Designing a minibinder against protease synthase and sporulation protein PAI 2

The target is protease synthase and sporulation protein PAI 2, with this sequence: MRHTPRYLMTDVDEVKRLIRHNPWATFVSPASTGLVASHYPALLEEGEEGIVIASHFGRPDEQLHELGAHEILVIIQGPHDYVSPSLYEPGDLVPTWNHLTAHLYGIPEVLGEEENYAMLSRLTDHFEAHRPEGRSLSEDEAGTRRAAKGTVGLRMRVTRFDARAKLSQNKSPEVRETIARRFDETNALLAEEMRRLGG

The starting binder is a helical protein of 82 residues: SNPGGRMTPEEKERMLNAFEAVLDQIDANYRRKVAANGGRARPDDAEAYAQRYDSLFAHLMDLLAGETSLAEAEAILAEFRQ

This is the structural model for those sequences.
Amino acid sequence: MRHTPRYLMTDVDEVKRLIRHNPWATFVSPASTGLVASHYPALLEEGEEGIVIASHFGRPDEQLHELGAHEILVIIQGPHDYVSPSLYEPGDLVPTWNHLTAHLYGIPEVLGEEENYAMLSRLTDHFEAHRPEGRSLSEDEAGTRRAAKGTVGLRMRVTRFDARAKLSQNKSPEVRETIARRFDETNALLAEEMRRLGG
Amino acid sequence: SNPGGRMTPEEKERMLNAFEAVLDQIDANYRRKVAANGGRARPDDAEAYAQRYDSLFAHLMDLLAGETSLAEAEAILAEFRQ
Repeated sequence: MRHTPRYLMTDVDEVKRLIRHNPWATFVSPASTGLVASHYPALLEEGEEGIVIASHFGRPDEQLHELGAHEILVIIQGPHDYVSPSLYEPGDLVPTWNHLTAHLYGIPEVLGEEENYAMLSRLTDHFEAHRPEGRSLSEDEAGTRRAAKGTVGLRMRVTRFDARAKLSQNKSPEVRETIARRFDETNALLAEEMRRLGG
Repeated sequence: SNPGGRMTPEEKERMLNAFEAVLDQIDANYRRKVAANGGRARPDDAEAYAQRYDSLFAHLMDLLAGETSLAEAEAILAEFRQ
């Protein structure tokens, strides 16, 4: 059920934060065959005005999506869970789902082969940075360039978004903390989001 | 070929180039079908393309990792060139 402005996330910095923390995204394209969906990391390009994301598609998904020819939907799904009314005060019986979700829209720019490889190197470095035995594509440039031919890089400026955080904002501070405490062991990321916005 | 199935560096380079040429052909064939259909992809064509491309690229990754003998690589190429 769509509800009031209370749940809308209109602050660009909050949407950027959601992208940073939830990199595994869904890409949906209105291809000539119908709707096509794929799942890939989406990384926020820092230092940009507005929201710019980068990713890479495994071939042949770029052809199946007709990448670059259409406005697409990129879905960022943050923490989410069912909220039982048993956590509310007596008499309040409406179950719901807490969630953070962003729908990002834009027309992707398809990257050339050299720019794609540079982006893949940055992506690898990003996820390897905190590993004691982290690796780099530069350790075998010839081999990794061959593997990279199986990918197509993209960059997308987000021209519009519809983002929502439904985190029990309509409940008393006491009920919100009860709900967050229940999630501490089963969905800690959702509990953290509830406390961050609840403050 | 070497006992144990490993290629020489020169054989590996030749096979990698051959796999890449066939991947390019798979792409070109699909684009021709889309162009012949007024720029619109048919679902059956898209599905066949995806399956064929994904299968050969998976073989290319095995070859790159050193997991493919020369005889295996040649058999794969023969299959995908049909």

The site on the target has three parts. A helical stretch presents the positively charged Arg146 and Lys149 beside the small Gly143, Ala147 and Gly150. A second patch includes Arg59, Pro60, Gln63, Leu64 and Glu66, and a loop supplies Ser32 and Thr33.

All structures and effects on binding here are computed, and none has been tested by experiment. Each design is made from, and compared with, the best one so far, called the reference.

1. Is tryptophan in place of Phe57, a residue of the binder's second helix that rests on the target's Gly150, predicted to strengthen or weaken binding? It is predicted to strengthen it, and this design becomes the reference. Trp57 still covers Gly150 and also reaches the target's Ala147 and Lys149. Glycine and alanine leave room on a helix surface, which the larger ring probably fills more completely.

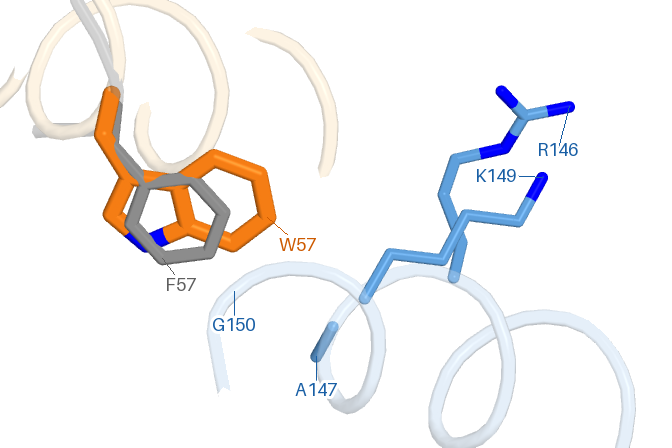
Tryptophan (orange) in place of the binder's Phe57 (gray), with the target's Arg146, Ala147, Lys149 and Gly150 in blue. In every panel, a dashed line is a polar contact in that particular model; the discussion ignores those that don't recur across predictions.

2. The binder's Glu13, in the first helix, forms a salt bridge with the target's Arg146. Its Tyr53, in the second, lies against the target's Arg59 and Pro60 and hydrogen-bonds to that arginine. Does binding survive aspartate in place of Glu13 together with tryptophan in place of Tyr53? Yes, it is predicted to improve, and both swaps are kept. Asp13 retains the salt bridge, while Trp53 keeps the packing without the hydrogen bond. A broader ring may suit the flat faces of arginine and proline, but neither swap can be credited alone.

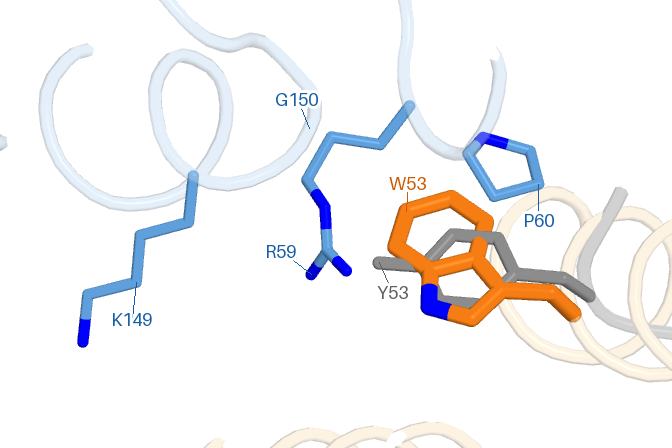
Tryptophan in place of Tyr53, with the target's Arg59, Pro60, Lys149 and Gly150.

3. In the binder's first helix, Asp13 pairs with the target's Arg146, while Glu20 pairs with both Arg146 and Lys149 and leans on the lysine. Does alanine in place of Asp13, with aspartate in place of Glu20, give the target a stronger partner? No, the prediction is for a far weaker one, and the reference stands. The binder can no longer be placed reliably on the target. Removing one acid and shortening another plausibly loosens the hold on this basic patch, though the share of each is unknown.

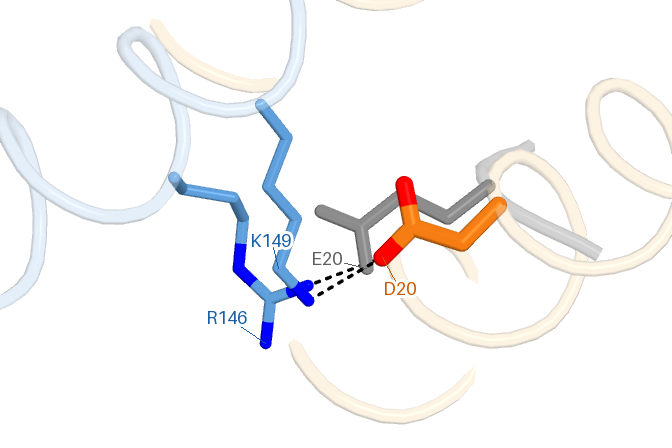
Aspartate in place of Glu20, with the target's Arg146 and Lys149.

4. Glu67 sits in a binder loop and has no lasting contact with the target. Is lysine in place of Glu67 worth pursuing? Yes, it is expected to bind better, and the swap is carried forward. Lys67 finds no steady partner either, so the contacts do not explain why this charge reversal helps.

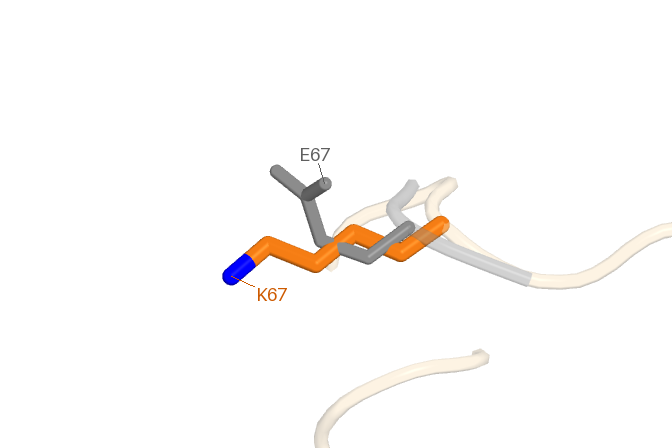
Lysine in place of Glu67, with no target residue near enough to be drawn.

5. The binder's Glu20 bridges the target's Arg146 and Lys149, while Ala50, in its second helix, only grazes the target's Pro60 and Leu64. What does leucine in place of Glu20, with proline in place of Ala50, do to binding? The pair greatly weakens predicted binding and is dropped. Leu20 touches Lys149 without any charge pairing, and Pro50 meets the target's Leu64. The binder's Asp13 and Asn17 lose their bonds to Arg146, and Trp57 leaves Ala147. Its Asp24 gains a salt bridge to the target's Arg59, but its Asp27 comes near the like charge of the target's Glu62. The missing acid, proline's tendency to distort a helix, or both could be responsible.

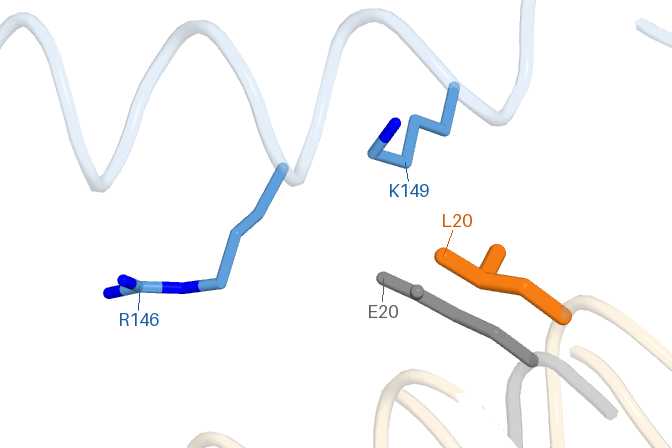
Leucine in place of Glu20, with the target's Arg146 and Lys149.

6. Tyr49, in the binder's second helix, nestles against the target's Pro60, Gln63 and Leu64. How does lysine in place of Tyr49 stack up against the reference? It falls far behind in predicted binding and is set aside. No trustworthy bound arrangement emerges. A flexible, charged side chain is probably a poor substitute for a ring on this largely nonpolar patch.

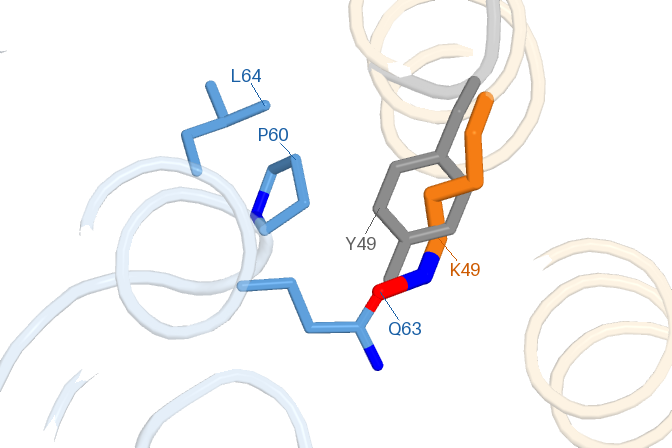
Lysine in place of Tyr49, with the target's Pro60, Gln63 and Leu64.

7. Is phenylalanine in place of Tyr49, on that same patch, predicted to strengthen or weaken binding? Neither; predicted binding stays about the same, and tyrosine remains. Phe49 keeps the contacts with the target's Pro60, Gln63 and Leu64, while the binder's Asp27 approaches the target's Glu62. Taken with the lysine result, this suggests that the ring matters and the hydroxyl is dispensable.

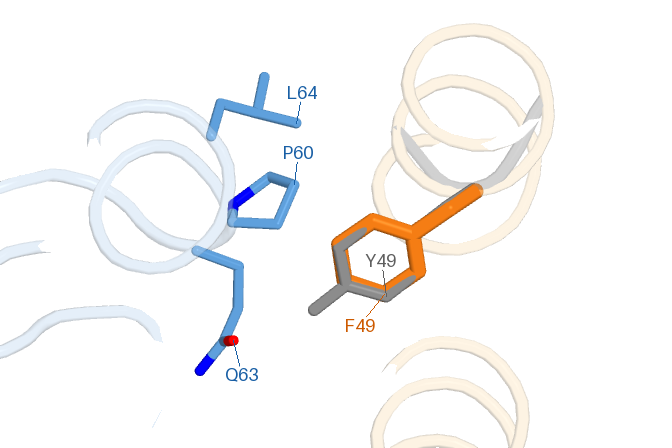
Phenylalanine in place of Tyr49, with the target's Pro60, Gln63 and Leu64.

8. Ala41, in a binder loop, makes a backbone hydrogen bond to the target's Ser32. Does binding survive intact with threonine in place of Ala41? No, it is predicted to weaken, so alanine stays. Thr41 keeps the backbone bond, adds hydrogen bonds to the target's Ser32 and Glu66, and touches its Thr33. These contacts do not account for the loss. Perhaps the branched side chain strains the loop, or the new bonds fail to repay those given up with water.

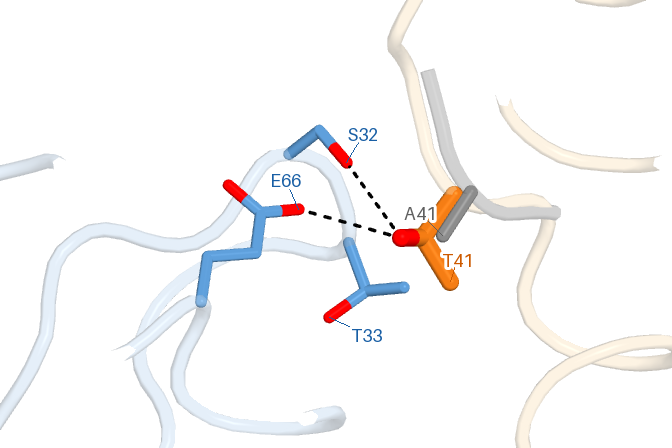
Threonine in place of Ala41, with the target's Ser32, Thr33 and Glu66.

9. Ala58 lies in the binder's second helix and does not consistently touch the target. Does aspartate in place of Ala58 give the target a stronger partner? No, an equivalent one is predicted, and the reference is unchanged. Asp58 also stays out of the interface, which is probably why its charge is tolerated.

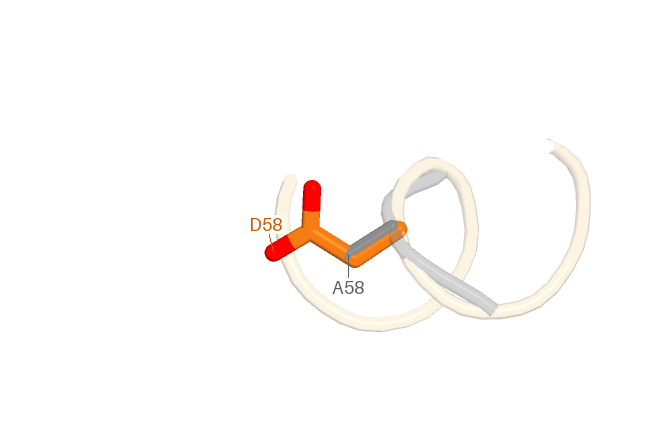
Aspartate in place of Ala58, with no target residue close enough to show.

10. Leu16, in the binder's first helix, lies against the target's Arg146. Is glutamate in place of Leu16 worth pursuing? No, it is computed to bind far worse, and leucine is retained. Glu16 still touches Arg146 and even forms a salt bridge with it, while the binder's Glu20 shifts its packing from Lys149 to Arg146. With Asp13 and Glu20 already serving this arginine, another acid may crowd like charges together and remove useful nonpolar cover.

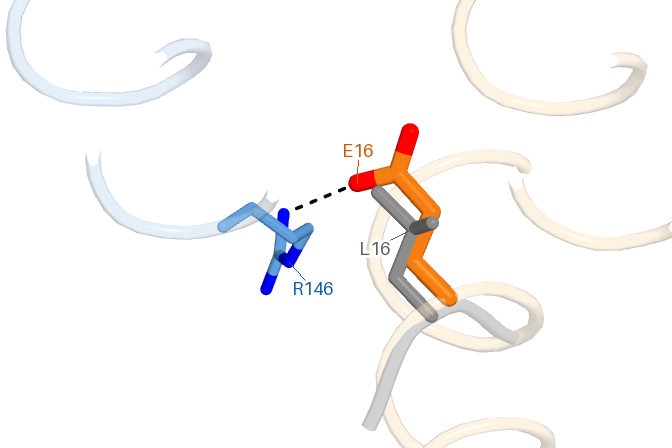
Glutamate in place of Leu16, with the target's Arg146.

11. What does lysine in place of Glu20, the binder's acid that pairs with the target's Arg146 and Lys149, do to binding? It sharply weakens predicted binding and is not kept. The modeled binder has no dependable position on the target. The likely cause is that a positive charge now faces two positive residues, turning attraction into repulsion.

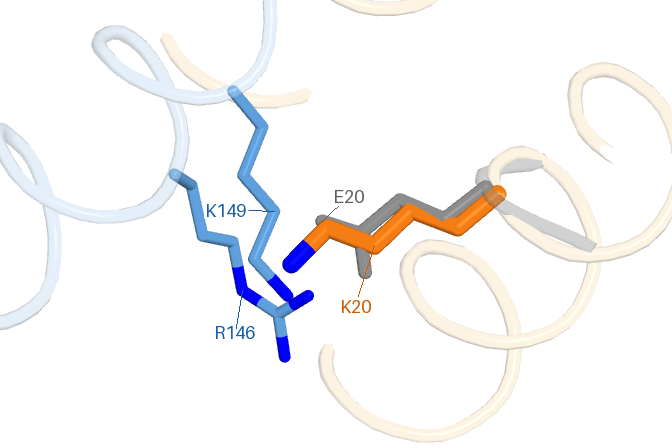
Lysine in place of Glu20, overlaid on the reference's pose, with the target's Arg146 and Lys149.

12. Leu60, in the binder's second helix, makes no regular contact with the target. How does tyrosine in place of Leu60 compare with the reference? It comes out ahead in predicted binding and becomes the new reference. Tyr60 reaches the target's Arg146, although the binder's Glu20 loses its salt bridge to Lys149. Aromatic rings sit favorably against arginine, and the new contact seems to outweigh the lost one.

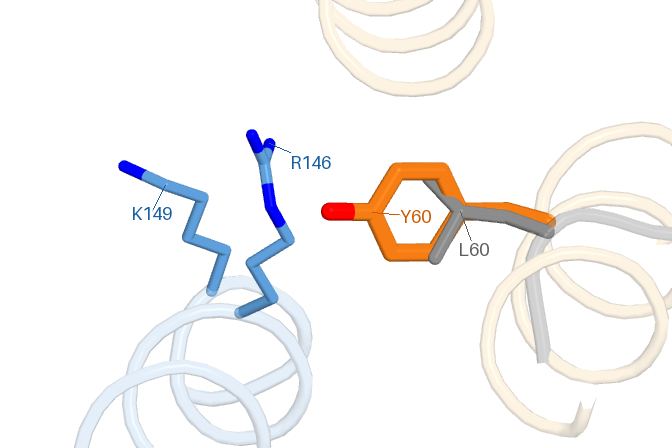
Tyrosine in place of Leu60, with the target's Arg146 and Lys149.

13. Neither Ala18, in the binder's first helix, nor Glu74, in its third, steadily engages the target. Is glutamate in place of Ala18, with glutamine in place of Glu74, predicted to strengthen or weaken binding? Neither; the prediction hardly moves, and the reference stands. Both new side chains remain outside the interface. Each swap could be neutral, or their effects could cancel.

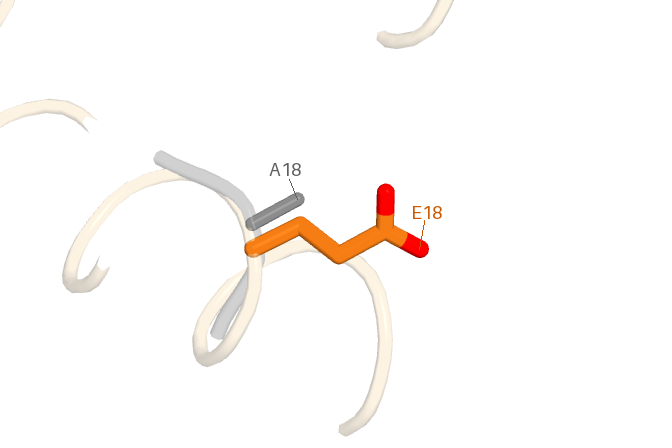
Glutamate in place of Ala18, with no target residue near enough to be drawn.

14. Does binding survive glutamate in place of Ala18 alone, at a position with no steady target partner? Yes, it is predicted to stay about level, and the swap is not adopted. Glu18 again forms no lasting contact, which probably explains its lack of effect.

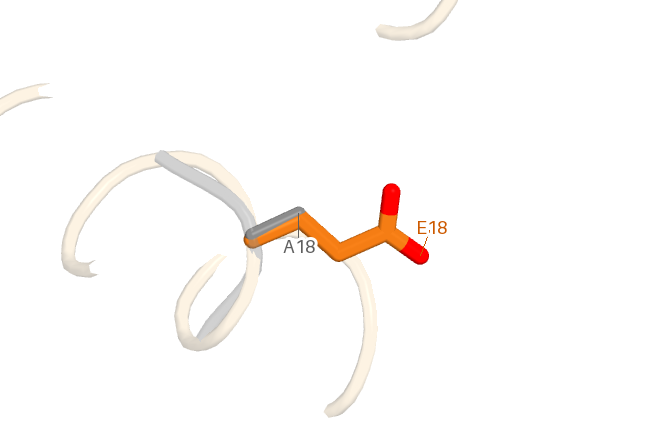
Glutamate in place of Ala18, with no target residue close enough to show.

15. Does glutamine in place of Glu74 alone, also outside the interface, give the target a stronger partner? No, an equivalent one is expected, and glutamate stays. Gln74 gains no stable contact. The swaps at binder positions 18 and 74 thus appear individually neutral, with no sign of cancellation.

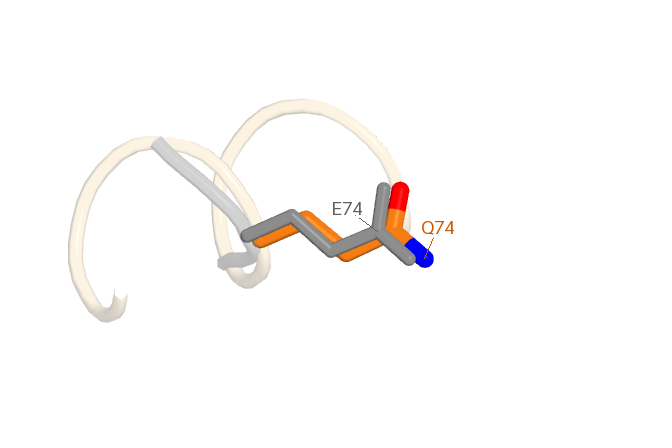
Glutamine in place of Glu74, with no target residue near enough to appear.

The best overall is design 12: SNPGGRMTPEEKDRMLNAFEAVLDQIDANYRRKVAANGGRARPDDAEAYAQRWDSLWAHYMDLLAGKTSLAEAEAILAEFRQ

It carries aspartate in place of Glu13, tryptophan in place of both Tyr53 and Phe57, tyrosine in place of Leu60, and lysine in place of Glu67. It is predicted to bind far better than the starting binder, and its interface is modeled with confidence.

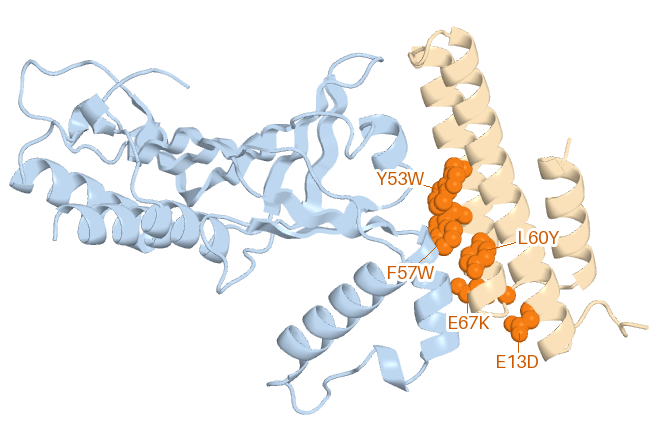
The whole final complex, with the target in pale blue, the binder in pale orange and the side chains that differ from the start as orange spheres.

Around the target's Arg146 and Lys149, the predictions favor a mix of charge and packing. The binder supplies acids at positions 13 and 20, a hydrogen bond from Asn17, a nonpolar leucine at 16 and an aromatic ring at 60. Along the binder's second helix they favor further rings: tyrosine or phenylalanine at 49 for the target's Pro60, Gln63 and Leu64, and tryptophan at 57 over its Ala147 and Gly150. Tryptophan at 53 covers the target's Arg59 and Pro60, though its benefit is seen only together with Asp13. The binder's Met61 and Leu64 add packing on Ala147, its Asp27 pairs with Arg59, and its Arg40, Ala41 and Pro43 meet the loop bearing Ser32 and Thr33.

The predictions argue against lysine at binder position 20 or 49, glutamate at 16 and threonine at 41. From paired swaps only, they also caution against removing or shortening the acid at 20, removing the one at 13, or putting proline at 50. Added salt bridges and hydrogen bonds do not reliably improve predicted binding here, and the gains easiest to explain come from larger aromatic side chains that cover more of the target.